Nanobody design against a bacterial DUF2132 domain-containing protein

Target sequence: MTAAQPKNPLHGLTLERIVTDLVACFGWAGLGRRIDIRCFNHEPSIASSLKFLRRTPWAREQVEALYLDTLRAAARPGAATDPDTPRSTPNT

Starting nanobody: QVQLQESGGGTVQPGGSLKLSCSAAPERTGSIVIMGWFRQAPGQEREFVAGIMWNSGYAYYADSVKGRFTISRDNAMNAVYLQMNSVKAEDTAVYYCAADFVEGVGGIRERRDYWGQGTQVTVSS

Here is the predicted structure of the unmutated complex.
Amino acid sequence: MTAAQPKNPLHGLTLERIVTDLVACFGWAGLGRRIDIRCFNHEPSIASSLKFLRRTPWAREQVEALYLDTLRAAARPGAATDPDTPRSTPNT
Amino acid sequence: QVQLQESGGGTVQPGGSLKLSCSAAPERTGSIVIMGWFRQAPGQEREFVAGIMWNSGYAYYADSVKGRFTISRDNAMNAVYLQMNSVKAEDTAVYYCAADFVEGVGGIRERRDYWGQGTQVTVSS
């Protein structure tokens, strides 16, 4: 896949796939904390998210940036710092 | 514990090719979400080489290897590969396989990263 699109590294990847992959990585709660928009935090779904992101360039840019950052930082020591994931903390 | 098994390292001449492999052992619970390769040369920080989103297969590369290296995966084997072509002296490093897993237990979602032990790649004439 030697695409001739150096300015958009996500060329050929649908927004639906991007959001689906991010939800797989972080869950809706984790995604919503990383990008604080209503469609991720209030009754989130793929369909409602795609509707919003397709019409909202600033939000789409944040989602795409997160996707690349996630991929490049896949093995960062802090990958388990998802706020929804309890860290070996005993709860009462 | 970490269950990534790397292979394929060795010595290769400049301009040559080498293929690295890494598999996640079947006993790992949870779902792979990302796998990738990092490298570290003596006296340098560990750097990203290539990564792949597991479900989509989307691959991303560091600028220094773009066009020369190709990452691929085999979902059935839980394996990732790094095809290294047109290698240069600067590619000499220990190459580490890395994987992110997500486990969901009782509504608790946990994302953990794991590393292989590393495999030496030496580019020498």

The site on this DUF2132 protein comprised a helical stretch from Arg17 to Phe26, another from Tyr67 to Ala75, and loops around Pro9 and from Arg76 to Asp84. Both chains are numbered sequentially, without an antibody numbering scheme. All structures and binding effects here were computed, and only experiments could confirm them.

At the start, the binder's CDR2 (Met53, Ser56, Tyr58 and Tyr60) lay against the target's Arg17, Asp21, Tyr67, Leu71 and their neighbours. CDR1 touched both helical stretches, CDR3 reached the target's Ala24 to Gly27 and Ala74, and framework side chains covered its Arg72 and Ala75. Every change below was made in the binder, on the best design so far, called the parent.

1. Ser56Arg + Arg109Phe was predicted to bind much more weakly, with no reliable pose. In the parent, CDR2's Ser56 hydrogen-bonded to the target's Asp21 and Tyr67, and CDR3's Arg109 to the target backbone from Ala24 to Phe26. Arginine at 56 would put a positive charge beside the target's Arg17, and phenylalanine has no side-chain donor, so either change could have contributed.

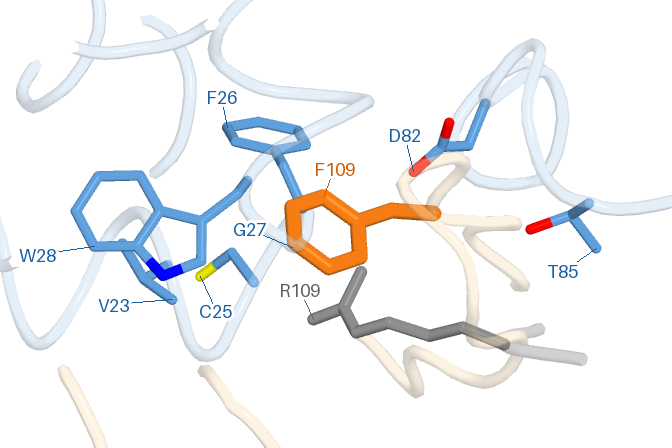
Arg109Phe on the parent's pose near the target's Cys25, Phe26 and Gly27, with the old side chain gray, the new one orange and target residues blue. Only one of the repeated predictions is pictured each time, with dashes for its possible hydrogen bonds; the description keeps to bonds found in a majority of the models.

2. With Val33Tyr + Ser56Arg + Asp113Glu, predicted binding was far weaker and the complex could not be modelled with confidence. CDR1's Val33 had fitted against the target's Ala24 and Cys25, where tyrosine may be too large, while CDR3's Asp113 had only grazed the target. Ser56Arg was shared with variant 1, making it a suspect, though it was never tried alone.

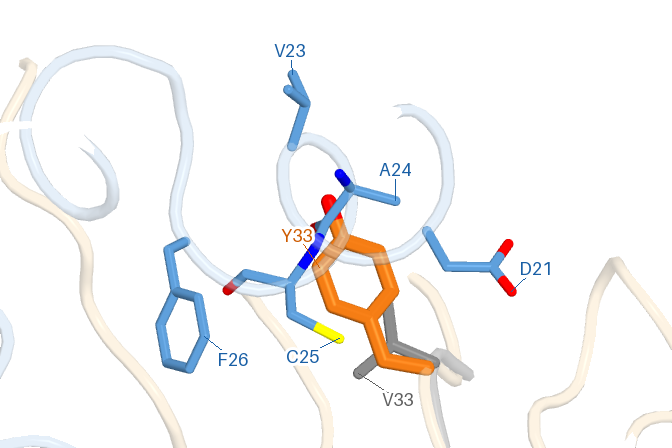
Val33Tyr on the parent's pose, beside the target's Ala24 and Cys25.

3. Glu110Val was predicted to bind better and became the parent. This CDR3 glutamate had made no lasting contact, and valine only brushed the target's Thr81, too little to explain the gain. Removing a negative charge near a target loop carrying Asp82 and Asp84 may have helped.

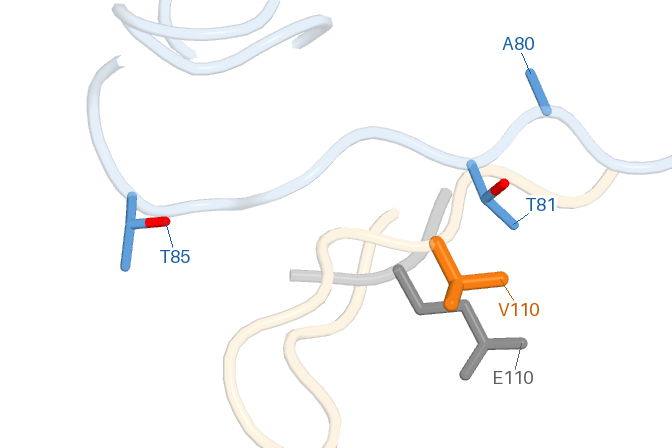
Glu110Val with the target's Ala80, Thr81 and Thr85.

4. Asp100Phe + Ile108Lys + Asp113Phe was predicted to be severely damaging and left the pose uncertain. The three original CDR3 residues had rested on the target's Ala74, Pro83 and Ala75, respectively. Two aromatic rings may have crowded the alanines, or lysine may have suited the proline less well than isoleucine did.

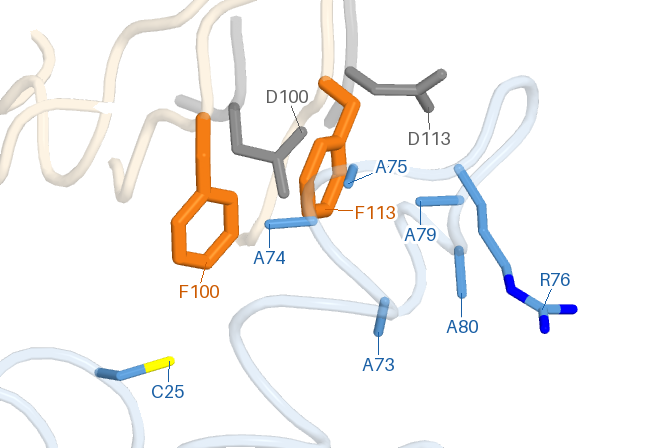
Asp100Phe and Asp113Phe near the target's Ala74, Ala75 and Arg76.

5. Arg109His left predicted binding about the same, and the parent was kept. Histidine preserved the packing on the target's Phe26 and Gly27 but dropped arginine's hydrogen bond to the Ala24 backbone. A long, positively charged side chain was apparently not essential here.

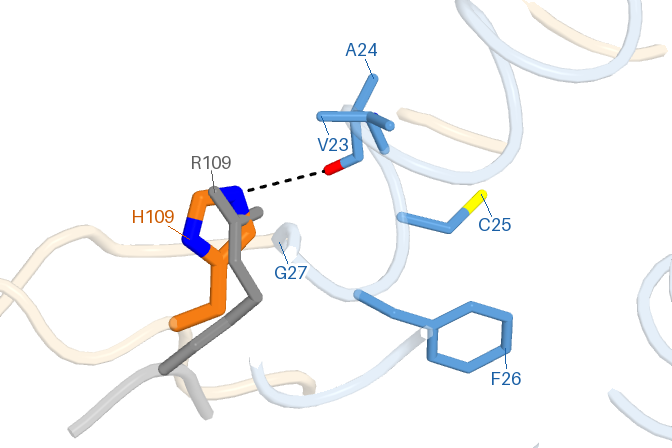
Arg109His by the target's Ala24, Phe26 and Gly27, with the parent laid onto the variant's pose.

6. For Asn55Ala + Asp100Ile + Arg109His, predicted binding was much weaker, with no trustworthy pose. CDR2's Asn55 had skimmed the target's Arg17, Asp21 and Ala24, and Asp100 had lain on its Ala74. Since histidine at 109 was tolerated alone, the other changes or their combination with it seemed responsible, but the old contacts did not show why.

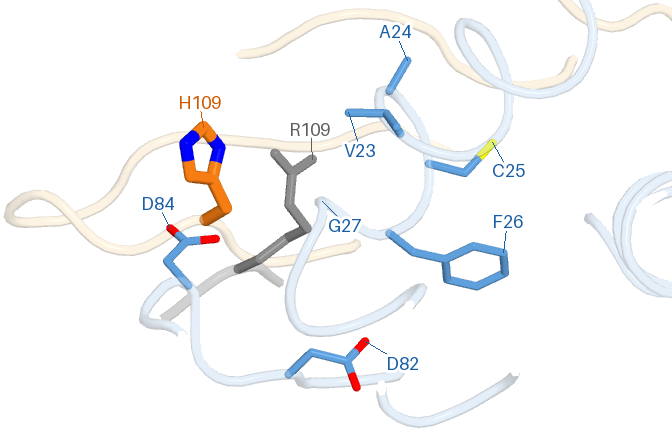
Arg109His on the parent's pose, near the target's Ala24 to Gly27.

7. Ile108Val + Arg109Pro + Arg111Leu was predicted to bind far worse and found no convincing placement. The parent's Ile108 lay on the target's Pro83, Arg109 on Phe26 and Gly27, and Arg111 on Cys25. Leucine removed a charge that had sat close to the target's like-charged Arg34, but any relief was outweighed, perhaps because proline restricted the shape of CDR3.

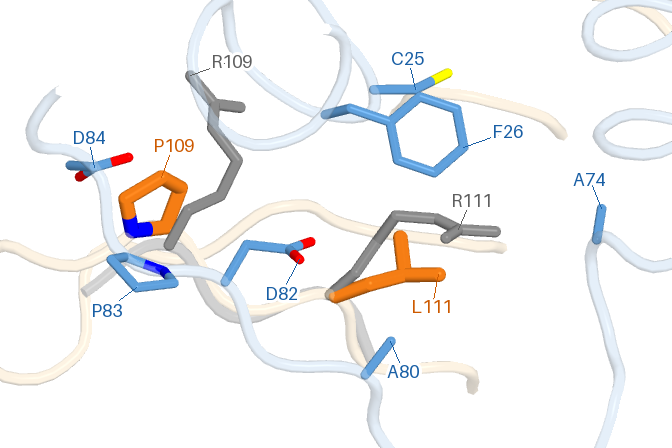
Arg109Pro and Arg111Leu on the parent's pose, with the target's Cys25, Phe26 and Asp82 to Asp84.

8. Ile34Pro + Gly107Met + Asp113Tyr was predicted to bind more weakly. CDR1's Ile34 had packed on the target's Cys25 and Thr70, whereas proline hardly reached Thr70, and the framework's Phe38 lost the target's Ala75. Tyr113 retained aspartate's contact with Ala75, and Met107, like glycine, only grazed the target's Asp84. The lost packing was the likeliest cost.

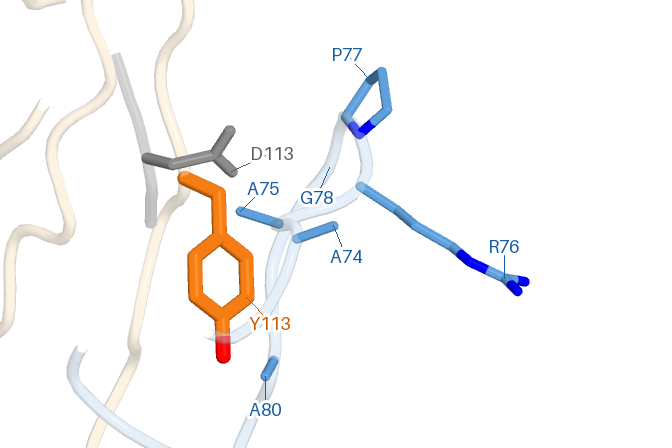
Asp113Tyr beside the target's Ala74 to Pro77.

9. Asn55Ala + Arg111Leu gave much weaker predicted binding and no dependable pose. Asn55 had been marginal to the interface, while Arg111 had packed on the target's Cys25. Together with variant 7, this suggested that leucine was a poor substitute at 111, although neither variant isolated it.

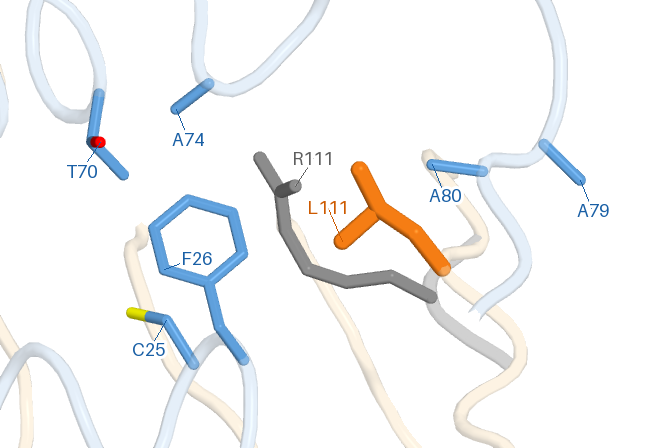
Arg111Leu on the parent's pose, near the target's Cys25, Phe26 and Ala74.

10. Tyr58Arg + Asp113Leu was predicted to be highly damaging, and the pose became unreliable. Tyr58 had hydrogen-bonded to the backbone of the target's Pro9 and packed among its Leu10, Leu13, Tyr67 and Leu71. Placing a charge in that largely hydrophobic patch probably cost more than altering Asp113's contact with the target's Ala75.

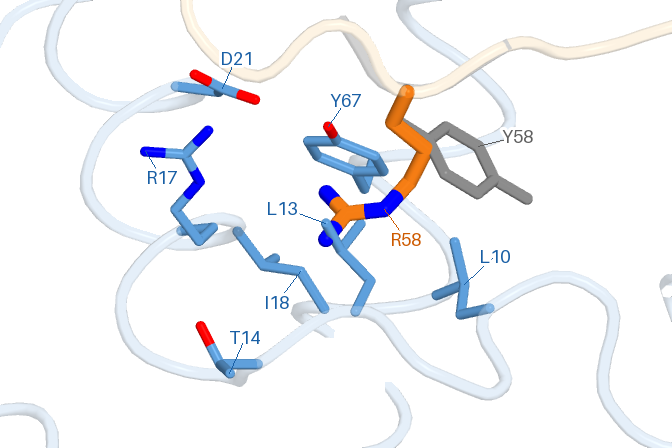
Tyr58Arg on the parent's pose, among the target's Leu10, Leu13, Arg17 and Tyr67.

11. Ser56Asp alone was predicted to bind far more weakly, with no settled pose. Serine had packed on the target's Arg17 and hydrogen-bonded to its Asp21 and Tyr67. Although aspartate might pair with Arg17, it would replace a hydroxyl donor with a negative charge next to Asp21, a plausible reason for the loss.

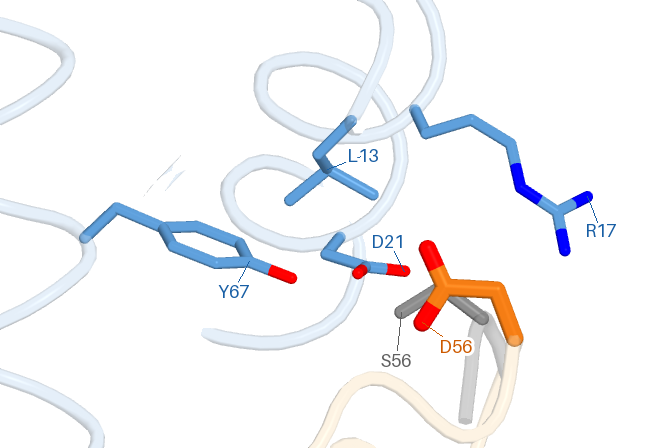
Ser56Asp on the parent's pose, with the target's Arg17, Asp21 and Tyr67.

12. Arg112His + Asp113Lys was predicted to bind more tightly and became the parent. Position 112 made no persistent contact in either form. Where Asp113 had leaned on the target's Ala75, lysine hydrogen-bonded to the Ala74 backbone, and a positive charge should suit the carbonyls exposed at a helix end.

The framework's Phe38 gained the target's Arg76 and Pro77, Phe48 moved from Arg72 to Ala75, and CDR1's Ile34 left Cys25 and Thr70. The benefit could not be assigned to either change alone.

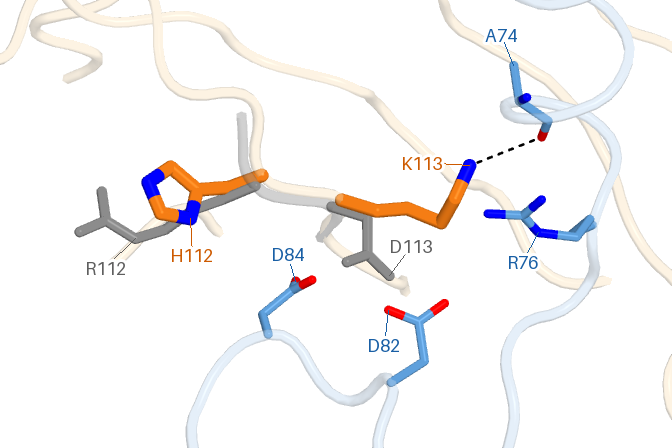
Arg112His and Asp113Lys near the target's Ala74, Arg76, Asp82 and Asp84, with the parent laid onto the variant's pose.

13. Met53Lys + Tyr60Leu + Val102His was predicted to bind much worse, without a credible pose. Met53 had lain on the target's Asp21, Tyr67 and Leu71, Tyr60 also covered Leu71, and CDR3's Val102 was barely in contact. Burying lysine's charge while shrinking Tyr60 may have undone the packing around Leu71.

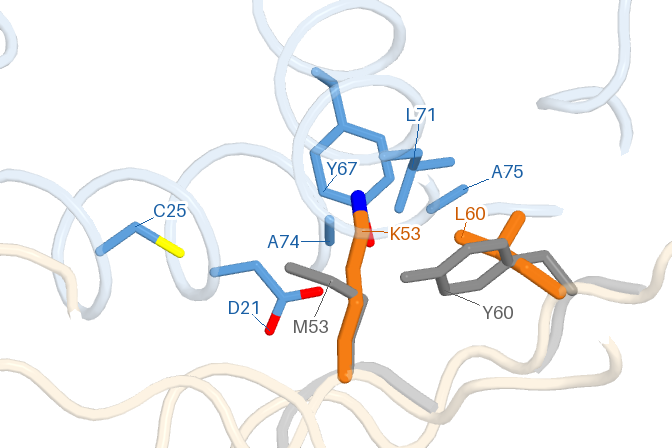
Met53Lys and Tyr60Leu on the parent's pose, around the target's Asp21, Tyr67 and Leu71.

14. With Ser56Tyr + Tyr58Met + Ile108Trp, predicted binding was weaker. Tyr56 packed on the target's Arg17 and Thr20 but lost serine's hydrogen bonds to Asp21. Met58 kept the target's Leu13 and Leu71 while giving up Tyr67 and the bond to the Pro9 backbone. Neither residue at 108 engaged the target steadily, so the missing CDR2 contacts were the likely cause.

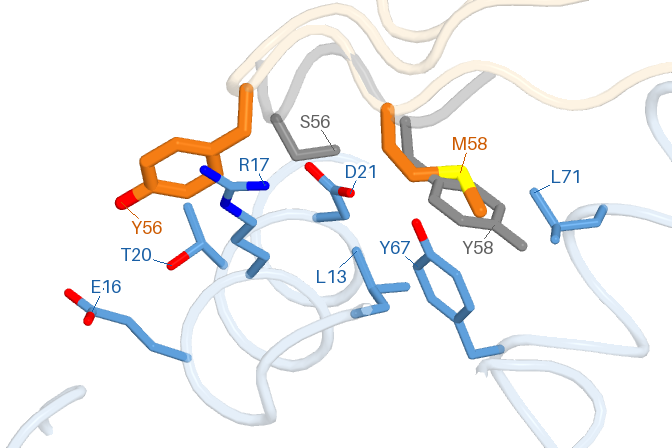
Ser56Tyr and Tyr58Met with the target's Leu13, Arg17, Thr20, Asp21 and Tyr67.

15. Val33Ile + Arg109Phe + Lys113His was predicted to be very damaging, and the binder shifted on the target. Ile33 kept the target's Cys25 but lost Ala24, which Phe109 picked up alongside Phe26 and Gly27. His113 packed on the target's Ala75 and Thr81 without lysine's bond to Ala74. The binder's Phe38, Phe48 and Tyr60 lost Pro77, Ala75 and Leu71, respectively, and new contacts elsewhere apparently did not compensate.

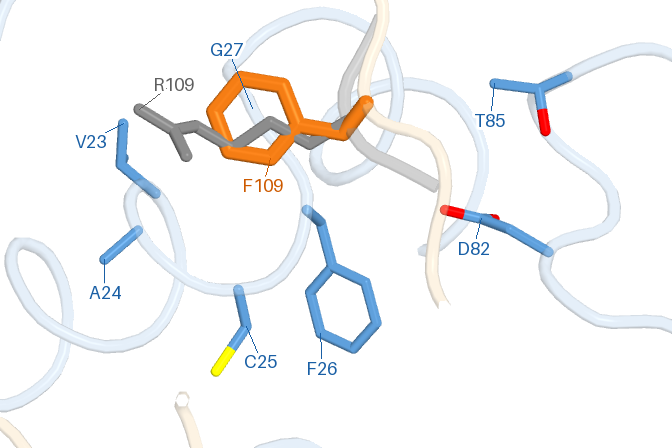
Arg109Phe near the target's Ala24, Phe26 and Gly27, with the parent laid onto the variant's pose.

16. Val102Ile + Tyr114Gly was predicted to be tolerated, with no clear gain, so the parent stayed. The longer isoleucine packed on the target's Cys25, which valine had only grazed, and CDR3 position 114 had no steady contact before or after. The pose shifted, with the binder's Ile34 trading Ala74 for Cys25 and Thr70, and Phe38 trading Arg76 and Pro77 for Ala74. These exchanges may have cancelled out.

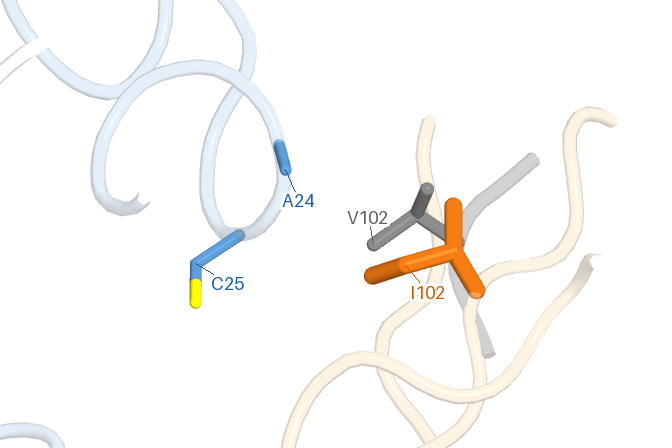
Val102Ile beside the target's Ala24 and Cys25.

17. Met53Glu by itself was predicted to bind far worse and yielded no reliable complex. Methionine had offered a flexible, uncharged surface to the target's Asp21, Tyr67 and Leu71. Glutamate would face a like charge and two hydrophobic side chains. Taken with variant 13, this suggested that the position disfavoured either charge.

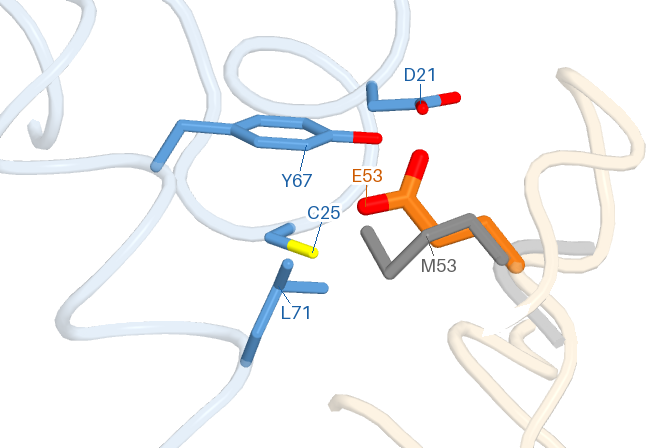
Met53Glu on the parent's pose, with the target's Asp21, Tyr67 and Leu71.

18. Ile34Leu + Ser56Leu + Tyr58Ser led to much weaker predicted binding and an uncertain pose. Ile34 had packed on the target's Ala74, and leucine was a modest substitution there. More probably, the trouble was that Leu56 had no hydroxyl for the target's Asp21 and Ser58 was too short to span its Pro9, Leu13, Tyr67 and Leu71.

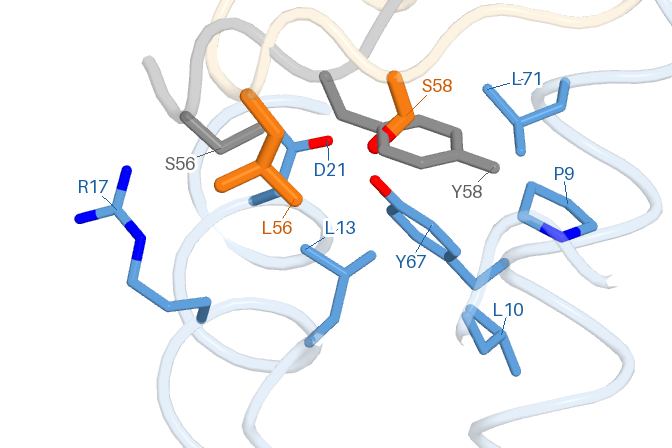
Ser56Leu and Tyr58Ser among the target's Pro9, Leu13, Asp21, Tyr67 and Leu71.

19. Asn55Ala + Asp100Ile + Arg109His was predicted to bind better and was carried forward. Ala55 remained peripheral, while Ile100 packed on the target's Ala74, which aspartate had scarcely touched in this parent. His109 kept Phe26 and Gly27 and added hydrogen bonds to the target backbone at Ala24 and Gly27. The binder's Arg111 also gained Asp82, and Lys113 bonded to the Arg76 backbone.

The same changes had been predicted to be severely damaging in variant 6. The two parents differed only by Arg112His + Asp113Lys, which may have seated CDR3 so that these side chains could fit.

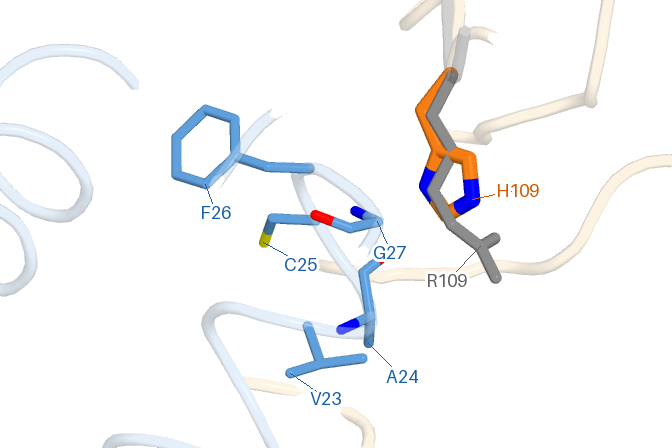
Arg109His with the target's Ala24 to Gly27.

Variant 19 was the best design overall and was predicted to bind far more tightly than the start, with a confidently modelled interface. It carried Asn55Ala + Asp100Ile + Arg109His + Glu110Val + Arg112His + Asp113Lys.

Final nanobody: QVQLQESGGGTVQPGGSLKLSCSAAPERTGSIVIMGWFRQAPGQEREFVAGIMWASGYAYYADSVKGRFTISRDNAMNAVYLQMNSVKAEDTAVYYCAAIFVEGVGGIHVRHKYWGQGTQVTVSS

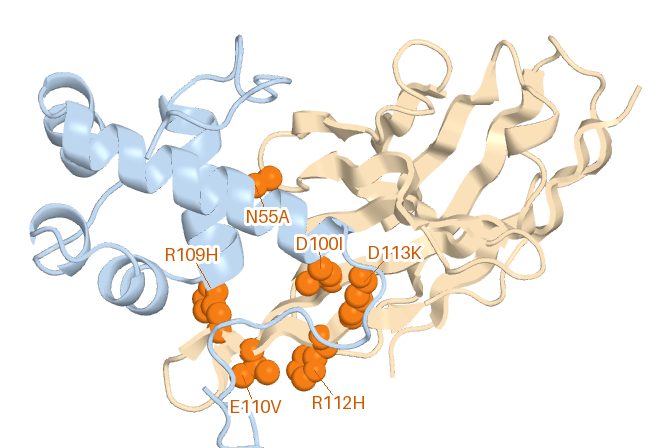
The whole final complex, with the target pale blue, the binder pale orange and side chains that differ from the start as orange spheres.

Overall, the predictions favoured preserving the core CDR2 contacts: uncharged Met53 against the target's Asp21, Tyr67 and Leu71, the small Ser56 hydroxyl at Asp21, and Tyr58 reaching the Pro9 backbone across Leu13 and Tyr67. Further packing came from the binder's Tyr60 on Leu71, Val33 and Ile34 around Cys25, and framework aromatics on Ala75 to Pro77.

In CDR3, they favoured replacing acidic side chains, with valine at 110, isoleucine at 100 against the target's Ala74, and lysine at 113 bonding to the Ala74 and Arg76 backbone. The best design also had a ring capable of hydrogen bonding at 109, over the target's Phe26 and Gly27, and retained Arg111 by its Asp82. Several of these preferences came from combined changes and may depend on their neighbours.

The clearest changes to avoid were negative charges at 53 and 56. Less certainly, the predictions also disfavoured lysine at 53, larger residues at 56, loss of Tyr58, leucine at 111, and proline at 34 or 109.